A tryptophan juts from one helix of the target, a HEAT repeat domain-containing protein from Pseudomonadota, amid a site of aromatic rings and glutamates. The binder is an 87-residue helical minibinder. All structures and binding outcomes here come from computation, and none has been measured.

Target sequence: MSPVNVDEWLNEILSRDAMTFEEAYWGERPPANEAVPRILQALTAPLDSYTRGKLIELLGECEDLSVLHVLEKELLSPDESMQFWASLSIDALNSLAPWQKSST

Starting binder: SRVLKELIERVFEARVAFRSTMDPDLVDDVVEELREIVEEAKENGMDEDDVKEMEELVEEADESGNPDRLIYVMRQIQKILKKELNQ

Predicted complex (target, then binder):
């Protein structure tokens, strides 16, 4: 099976179509070390709350504690959804939640 | 297990449908569907600790009424069911 292209995968993650997102989320992912820089880059853009929350959710599974500073900034967001997802993702990272891989 | 695969599909479909609107007025309906899914997992002989974890997650979503928490809860339930299927 061909390696997952991080740019194509991220486009599906950013999609407003729920099926497209959920299939990308539960399907085969690029390696976390390739995805994290691209997720962080996407977070610098003006994203709606829903899309930003999806990216924050993924960071909780990235197995890279260096993103904690980004998540801690989101805890200070006036947006309650960002506070929620940041808190959960901080907990997930501290609990060593694994980067999801495709399964049957 | 065919039952577990069907339950995983139901959670996936519920999460997709709910994400399309994120409507707080639909939270109670989704919570009831999740209770039915968890009860079926229990009746299928799933590990008691896992069933209890899923029951507690569903109750958290019900108590909060919060769409983001419901999305999280459905994710966690799907992970628990998939873990059982792959064991």
């Amino acid at each position: 099976m061909s390696p997952v292209n991080v740019d194509e995968w991220l486009n599906e993650i950013l999609s407003r179509d729920a099926m497209t997102f959920e299939e990308a989320y539960w399907g085969e992912r690029p390696p976390a070390n390739e995805a994290v820089p691209r997720i962080l880059q996407a977070l610098t853009a003006p994203l709606d709350s829903y899309t930003r929350g999806k990216l924050i959710e993924l960071l909780g599974e990235c197995e890279d504690l260096s993103v904690l500073h980004v998540l801690e900034k989101e805890l200070l967001s006036p947006d309650e959804s960002m506070q929620f997802w940041a808190s959960l993702s901080i907990d997930a990272l501290n609990s060593l939640a694994p980067w999801q891989k495709s399964s049957t | 297990s065919r039952v577990l695969k069907e339950l995983i599909e139901r959670v996936f479909e519920a999460r997709v449908a709910f994400r399309s609107t994120m409507d707080p007025d639909l939270v109670d309906d989704v919570v009831e569907e999740l209770r039915e899914i968890v009860e079926e997992a229990k009746e299928n002989g799933m590990d008691e600790d896992d069933v209890k974890e899923m029951e507690e997650l569903v109750e958290e979503a019900d108590e909060s009424g919060n769409p983001d928490r419901l999305i999280y809860v459905m994710r966690q339930i799907q992970k628990i069911l998939k873990k059982e299927l792959n064991q």

That tryptophan is target W26, and binder helices 1 and 4 both reach it. Each step mutates the current lead, the best binder so far, which is initially the starting design.

Step 1. What do F12W in helix 1 and R69K in helix 4 do together?

Prediction: The pair ranks far lower. Binder F12 rests against target M19, E22 and W26, whereas tryptophan keeps only M19. Lysine touches target F84 as arginine does. The larger ring may fit poorly, though neither mutation is tested alone.

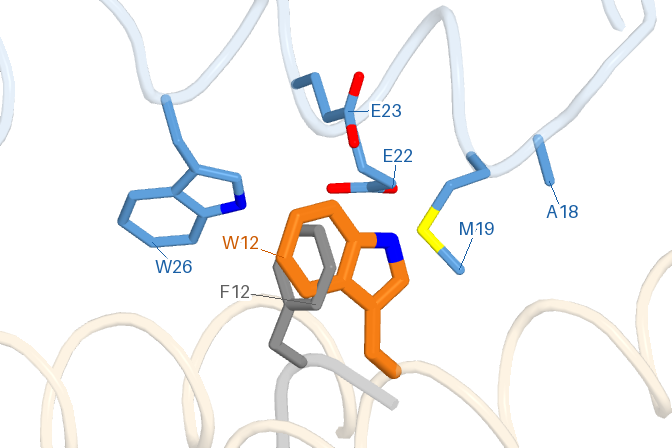
F12W near target M19, E22 and W26, with the old side chain gray, the new one orange and target residues blue. Here and below, any dashes link polar atoms that lie close in one sampled model; the discussion ignores those that don't recur across predictions.

Step 2. How does R15K in helix 1 fare with R69F?

Prediction: Together they impair binding. Binder R15 forms salt bridges with target E22 and E57, and lysine retains only E22. F69 still meets target F84, but binder Y72 loses F84 and W85. Either change could be responsible.

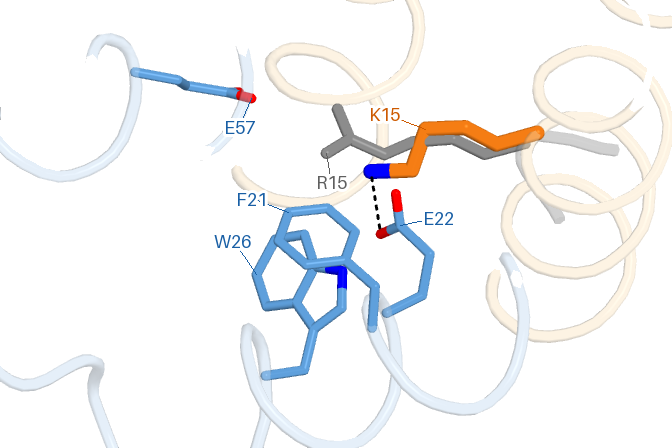
R15K beside target E22 and E57.

Step 3. What follows from D68Y in helix 4?

Prediction: The mutation is severely damaging, leaving no reliable bound arrangement. Binder D68 hydrogen-bonds to target S81 and W85 and lies against F84. A bulky tyrosine probably cannot reproduce the compact carboxylate's geometry.

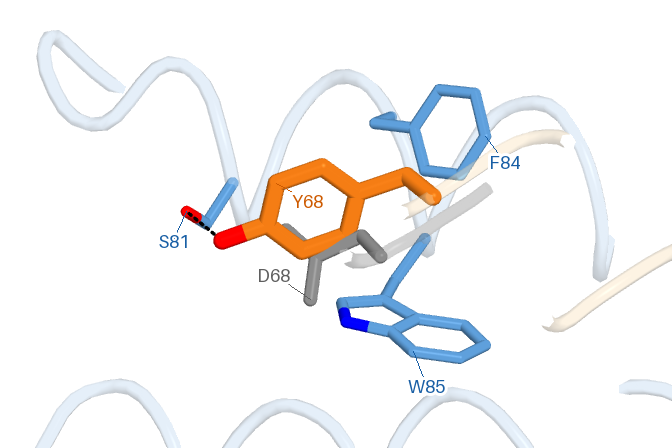
D68Y among target S81, F84 and W85.

Step 4. What happens with V16A in helix 1 plus I71T and R75V in helix 4?

Prediction: Affinity falls sharply. Alanine keeps target M19 but gives up A18 and E22, while threonine still touches target W85. Valine at 75 stays against target Y25 and W26 but, being uncharged, forfeits the salt bridges to E57 and E61. These losses may add up.

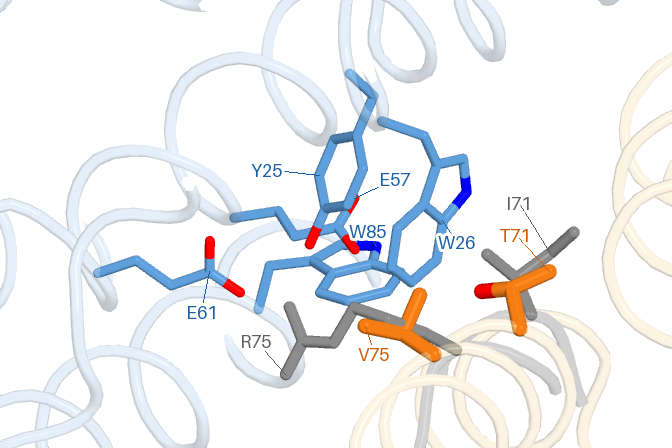
R75V and I71T with target Y25, W26, E57, E61 and W85.

Step 5. And V16L alone?

Prediction: It ranks far lower. Leucine keeps target A18 and M19 but loses E22, and neighbouring binder R19 loses its salt bridge to target E57. The spot seems to suit valine's particular shape, with greasiness alone insufficient.

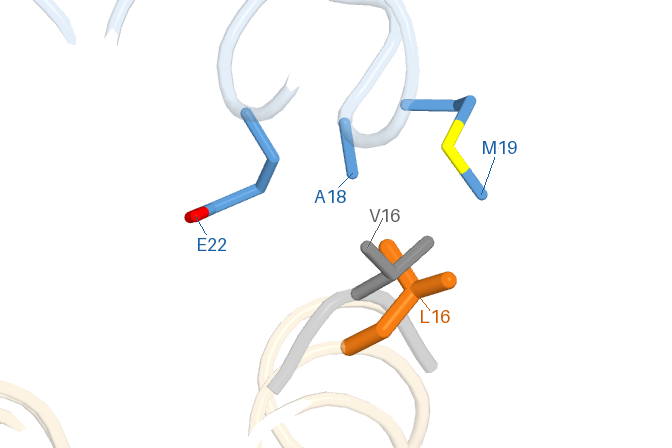
V16L against target A18, M19 and E22.

Step 6. What is the effect of R19W in helix 1, M22L in the following loop and Q78Y in helix 4?

Prediction: The effect is strongly negative, and the complex cannot be modelled with confidence. In the lead, binder R19 pairs with target E22 and E57, binder M22 touches target Y50, and binder Q78 hydrogen-bonds to target W26. Losing the arginine's charge is one plausible cause.

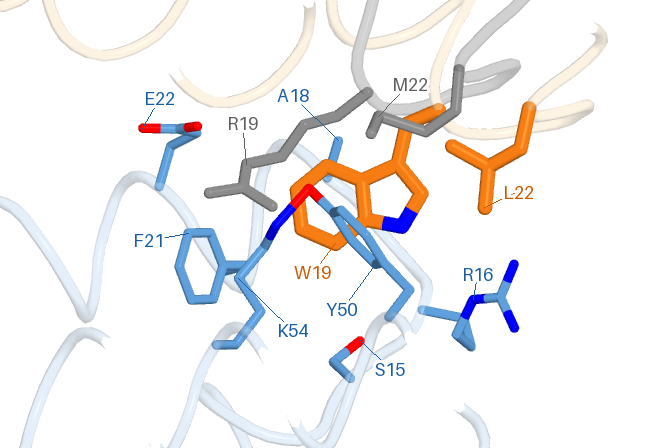
R19W and M22L near target F21, E22 and Y50.

Step 7. How do F12Q and Q78Y perform?

Prediction: They greatly impair binding, and no dependable placement emerges. Both positions border target W26. One trades a hydrophobic ring for an amide and the other does the reverse, and their effects cannot be separated.

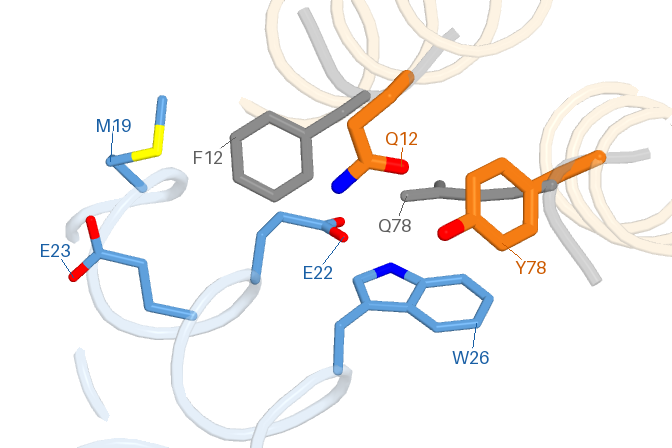
F12Q and Q78Y around target M19, E22 and W26.

Step 8. What about R19K and D68N, with N86E in helix 4?

Prediction: The trio ranks far lower, with no trustworthy pose. Binder N86 only grazes target S103 and T104, so suspicion falls on the other two. Lysine lacks arginine's broad, forked tip for pairing with target E22 and E57, and asparagine removes the charge facing target S81 and W85.

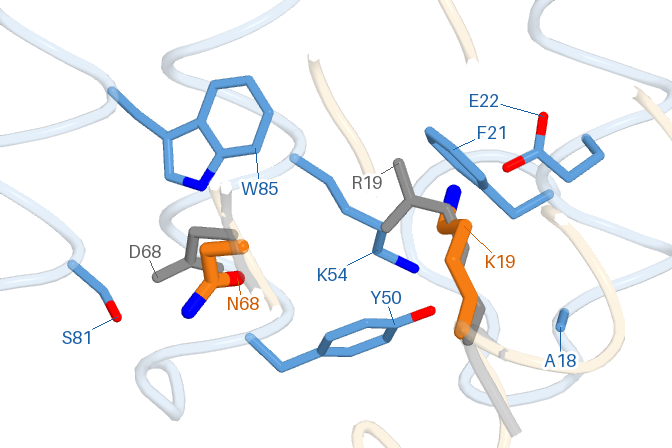
R19K and D68N, laid onto the lead's pose, near target E22, S81 and W85.

Step 9. What comes of V16W and R75S, with K82E in helix 4?

Prediction: Affinity drops steeply. Tryptophan preserves valine's partners, target A18, M19 and E22. Serine hardly reaches target W26 or E57 and makes no salt bridges, and binder residue 82 pulls back from W26. Lost packing and positive charge along helix 4 probably contribute.

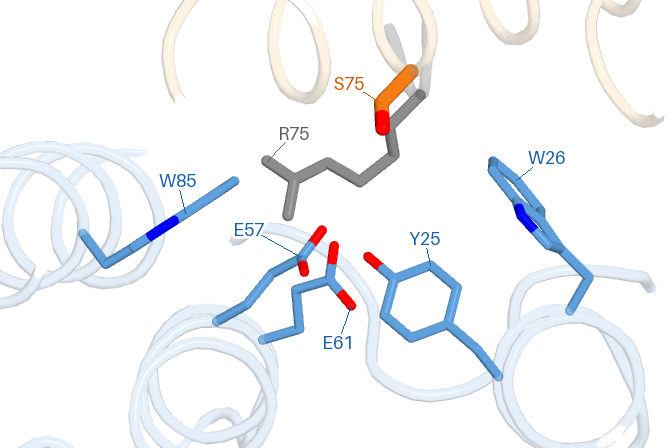
R75S facing target Y25, W26, E57 and E61.

Step 10. How do R69M and Q78R compare with the lead?

Prediction: They rank higher, and this design becomes the current lead. Methionine keeps the contact with target F84. Arginine lies against target W26 without glutamine's hydrogen bond, while binder K82 leaves that ring. Methionine often suits aromatic surfaces, and arginine can stack on tryptophan, so either could supply the gain.

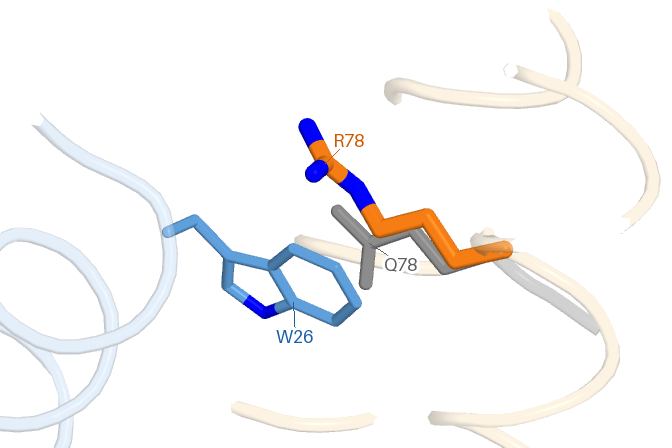
Q78R beside target W26.

Step 11. What do K5E and E9S in helix 1 do with Q76E in helix 4?

Prediction: The set is advantageous and is carried forward. None of these positions touches the target consistently, before or after, and binder K79 now sits near the like-charged target K101. The contacts do not explain the improvement.

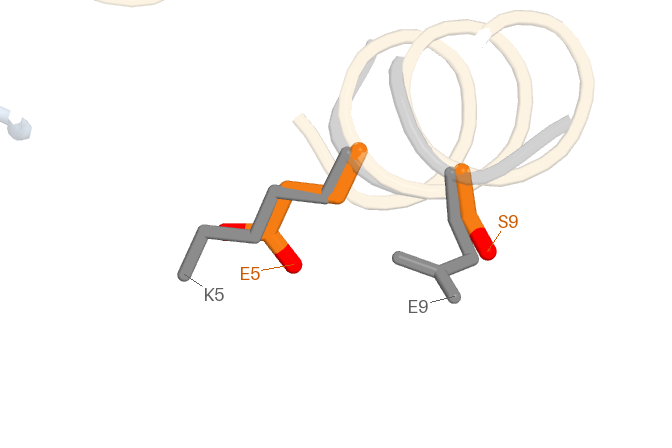
K5E and E9S, with no target residue close enough to be drawn.

Step 12. What results from R15W and D68T, with Y72M in helix 4?

Prediction: Binding is heavily impaired, and the binder's position becomes uncertain. The mutations remove the charge facing target E22 and E57, the carboxylate facing S81 and W85, and the ring resting on F84, W85 and L88. Any of these could matter.

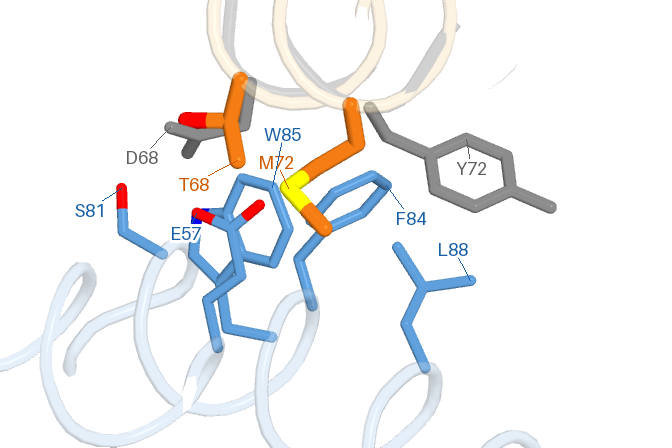
Y72M and D68T, laid onto the lead's pose, by target S81, F84, W85 and L88.

Step 13. How does R19V fare alongside Y72L?

Prediction: The combination is very damaging and yields no convincing complex. Valine cannot form salt bridges with target E22 and E57, and leucine offers target F84 and W85 no aromatic face. Both sides of the interface may suffer.

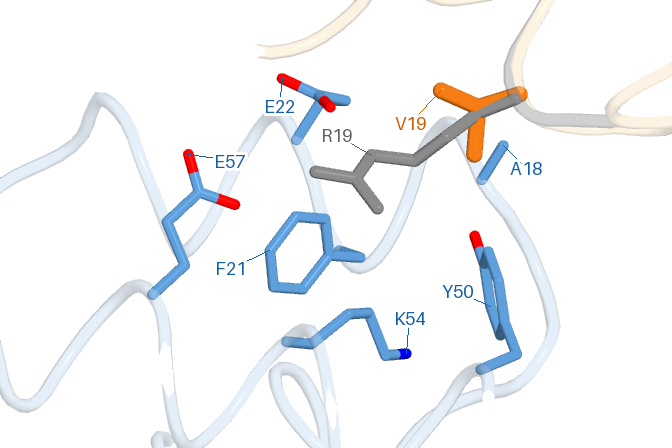
R19V, laid onto the lead's pose, near target F21, E22, Y50 and E57.

Step 14. What does R19Q do by itself?

Prediction: Affinity falls a long way. Glutamine hydrogen-bonds to target Y50 but loses F21 and the salt bridges to E22 and E57. The binder shifts, and its F12 leaves target E22 and W26. This isolated change suggests that the arginine holds helix 1 in register.

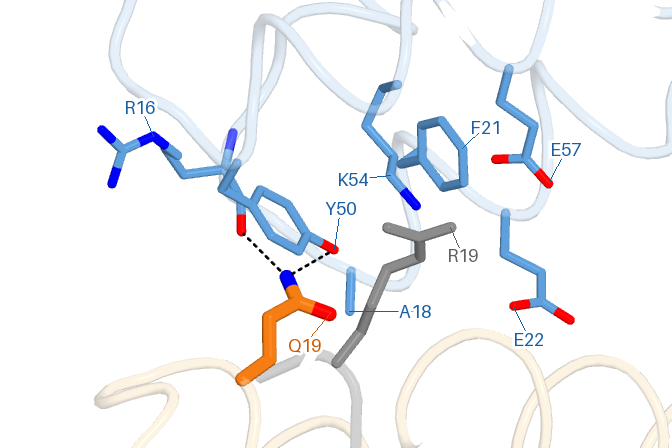
R19Q among target F21, E22, Y50 and E57.

Step 15. What about F12Y, R19F and N86S?

Prediction: They rank far lower. Tyrosine gains a hydrogen bond to the backbone of target M19 but loses E22 and W26. Phenylalanine touches target R16, A18 and Y50, which apparently cannot replace the salt bridges. Binder position 86 has no lasting contact either way.

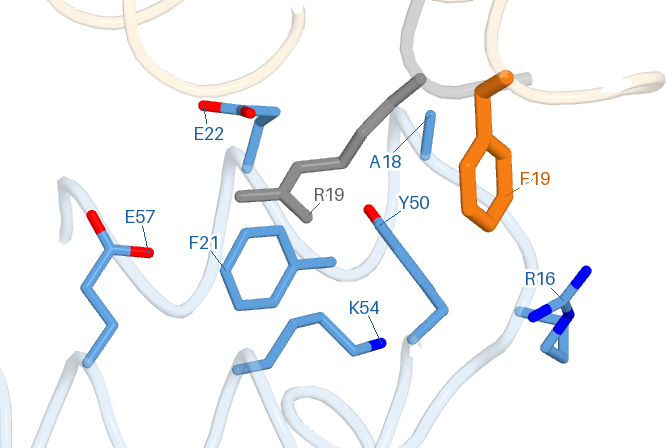
R19F near target R16, A18 and Y50.

Step 16. What is the outcome of F12A, R19E and R78K?

Prediction: The effect is strongly negative. Alanine only brushes target E22. Glutamate at 19 finds target K54 and Y50, while lysine at 78 keeps target W26 and pairs with E22. The new salt bridges seem not to offset the missing ring and a reversed charge beside target glutamates.

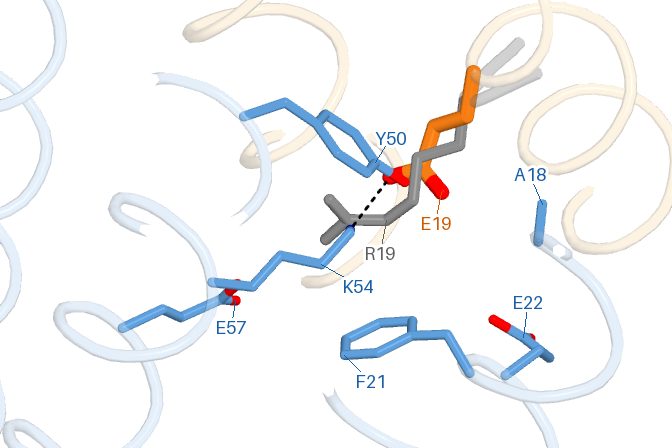
R19E with target E22, Y50, K54 and E57.

Step 17. How does R15K fare alone?

Prediction: It improves binding and becomes the current lead. Lysine keeps the salt bridge to target E22 and gives up E57. Binder R19 now lies against target E22 and hydrogen-bonds to Y50, which may outweigh binder R75 losing target E61. This points to R69F as the trouble in step 2, although the background also differs.

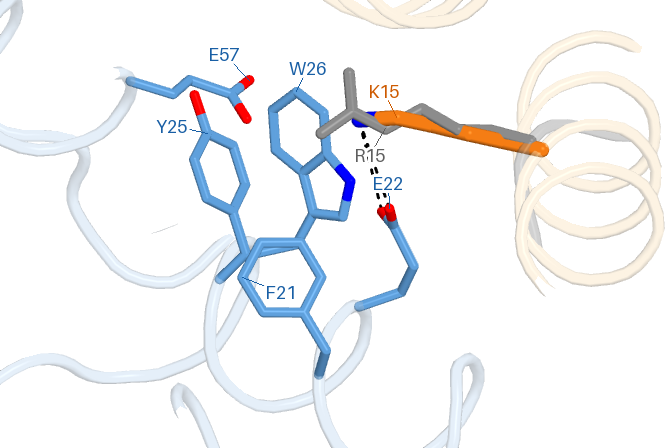
R15K near target F21, E22 and E57.

The best design overall carries K5E, E9S, R15K, R69M, Q76E and Q78R. It ranks far higher than the start, and its predicted interface is confident.

Final binder: SRVLEELISRVFEAKVAFRSTMDPDLVDDVVEELREIVEEAKENGMDEDDVKEMEELVEEADESGNPDMLIYVMREIRKILKKELNQ

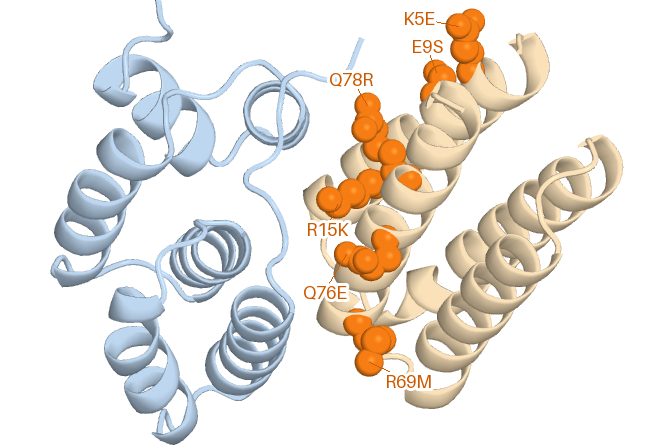
The final complex, with the target pale blue, the binder pale orange and side chains that differ from the start as orange spheres.

On binder helix 1, the predictions favor arginine at 19 for target E22 and E57, lysine at 15 for E22, and valine at 16 against A18 and M19. On helix 4, they favor aspartate at 68 for target S81 and W85, and methionine at 69 with arginine at 78, a pair tested only together, against F84 and W26. Binder F12, Y72 and R75 also appear worth keeping, to cover the target's aromatic rings and, for R75, to pair with E57, though each is changed only alongside other mutations.

The clearest things to avoid are a neutral amide at binder position 19, leucine at 16 and tyrosine at 68, each predicted to be very damaging alone. Every variant that replaces binder F12, V16, R19, D68, Y72 or R75 ranks far lower, even when it makes new hydrogen bonds or salt bridges.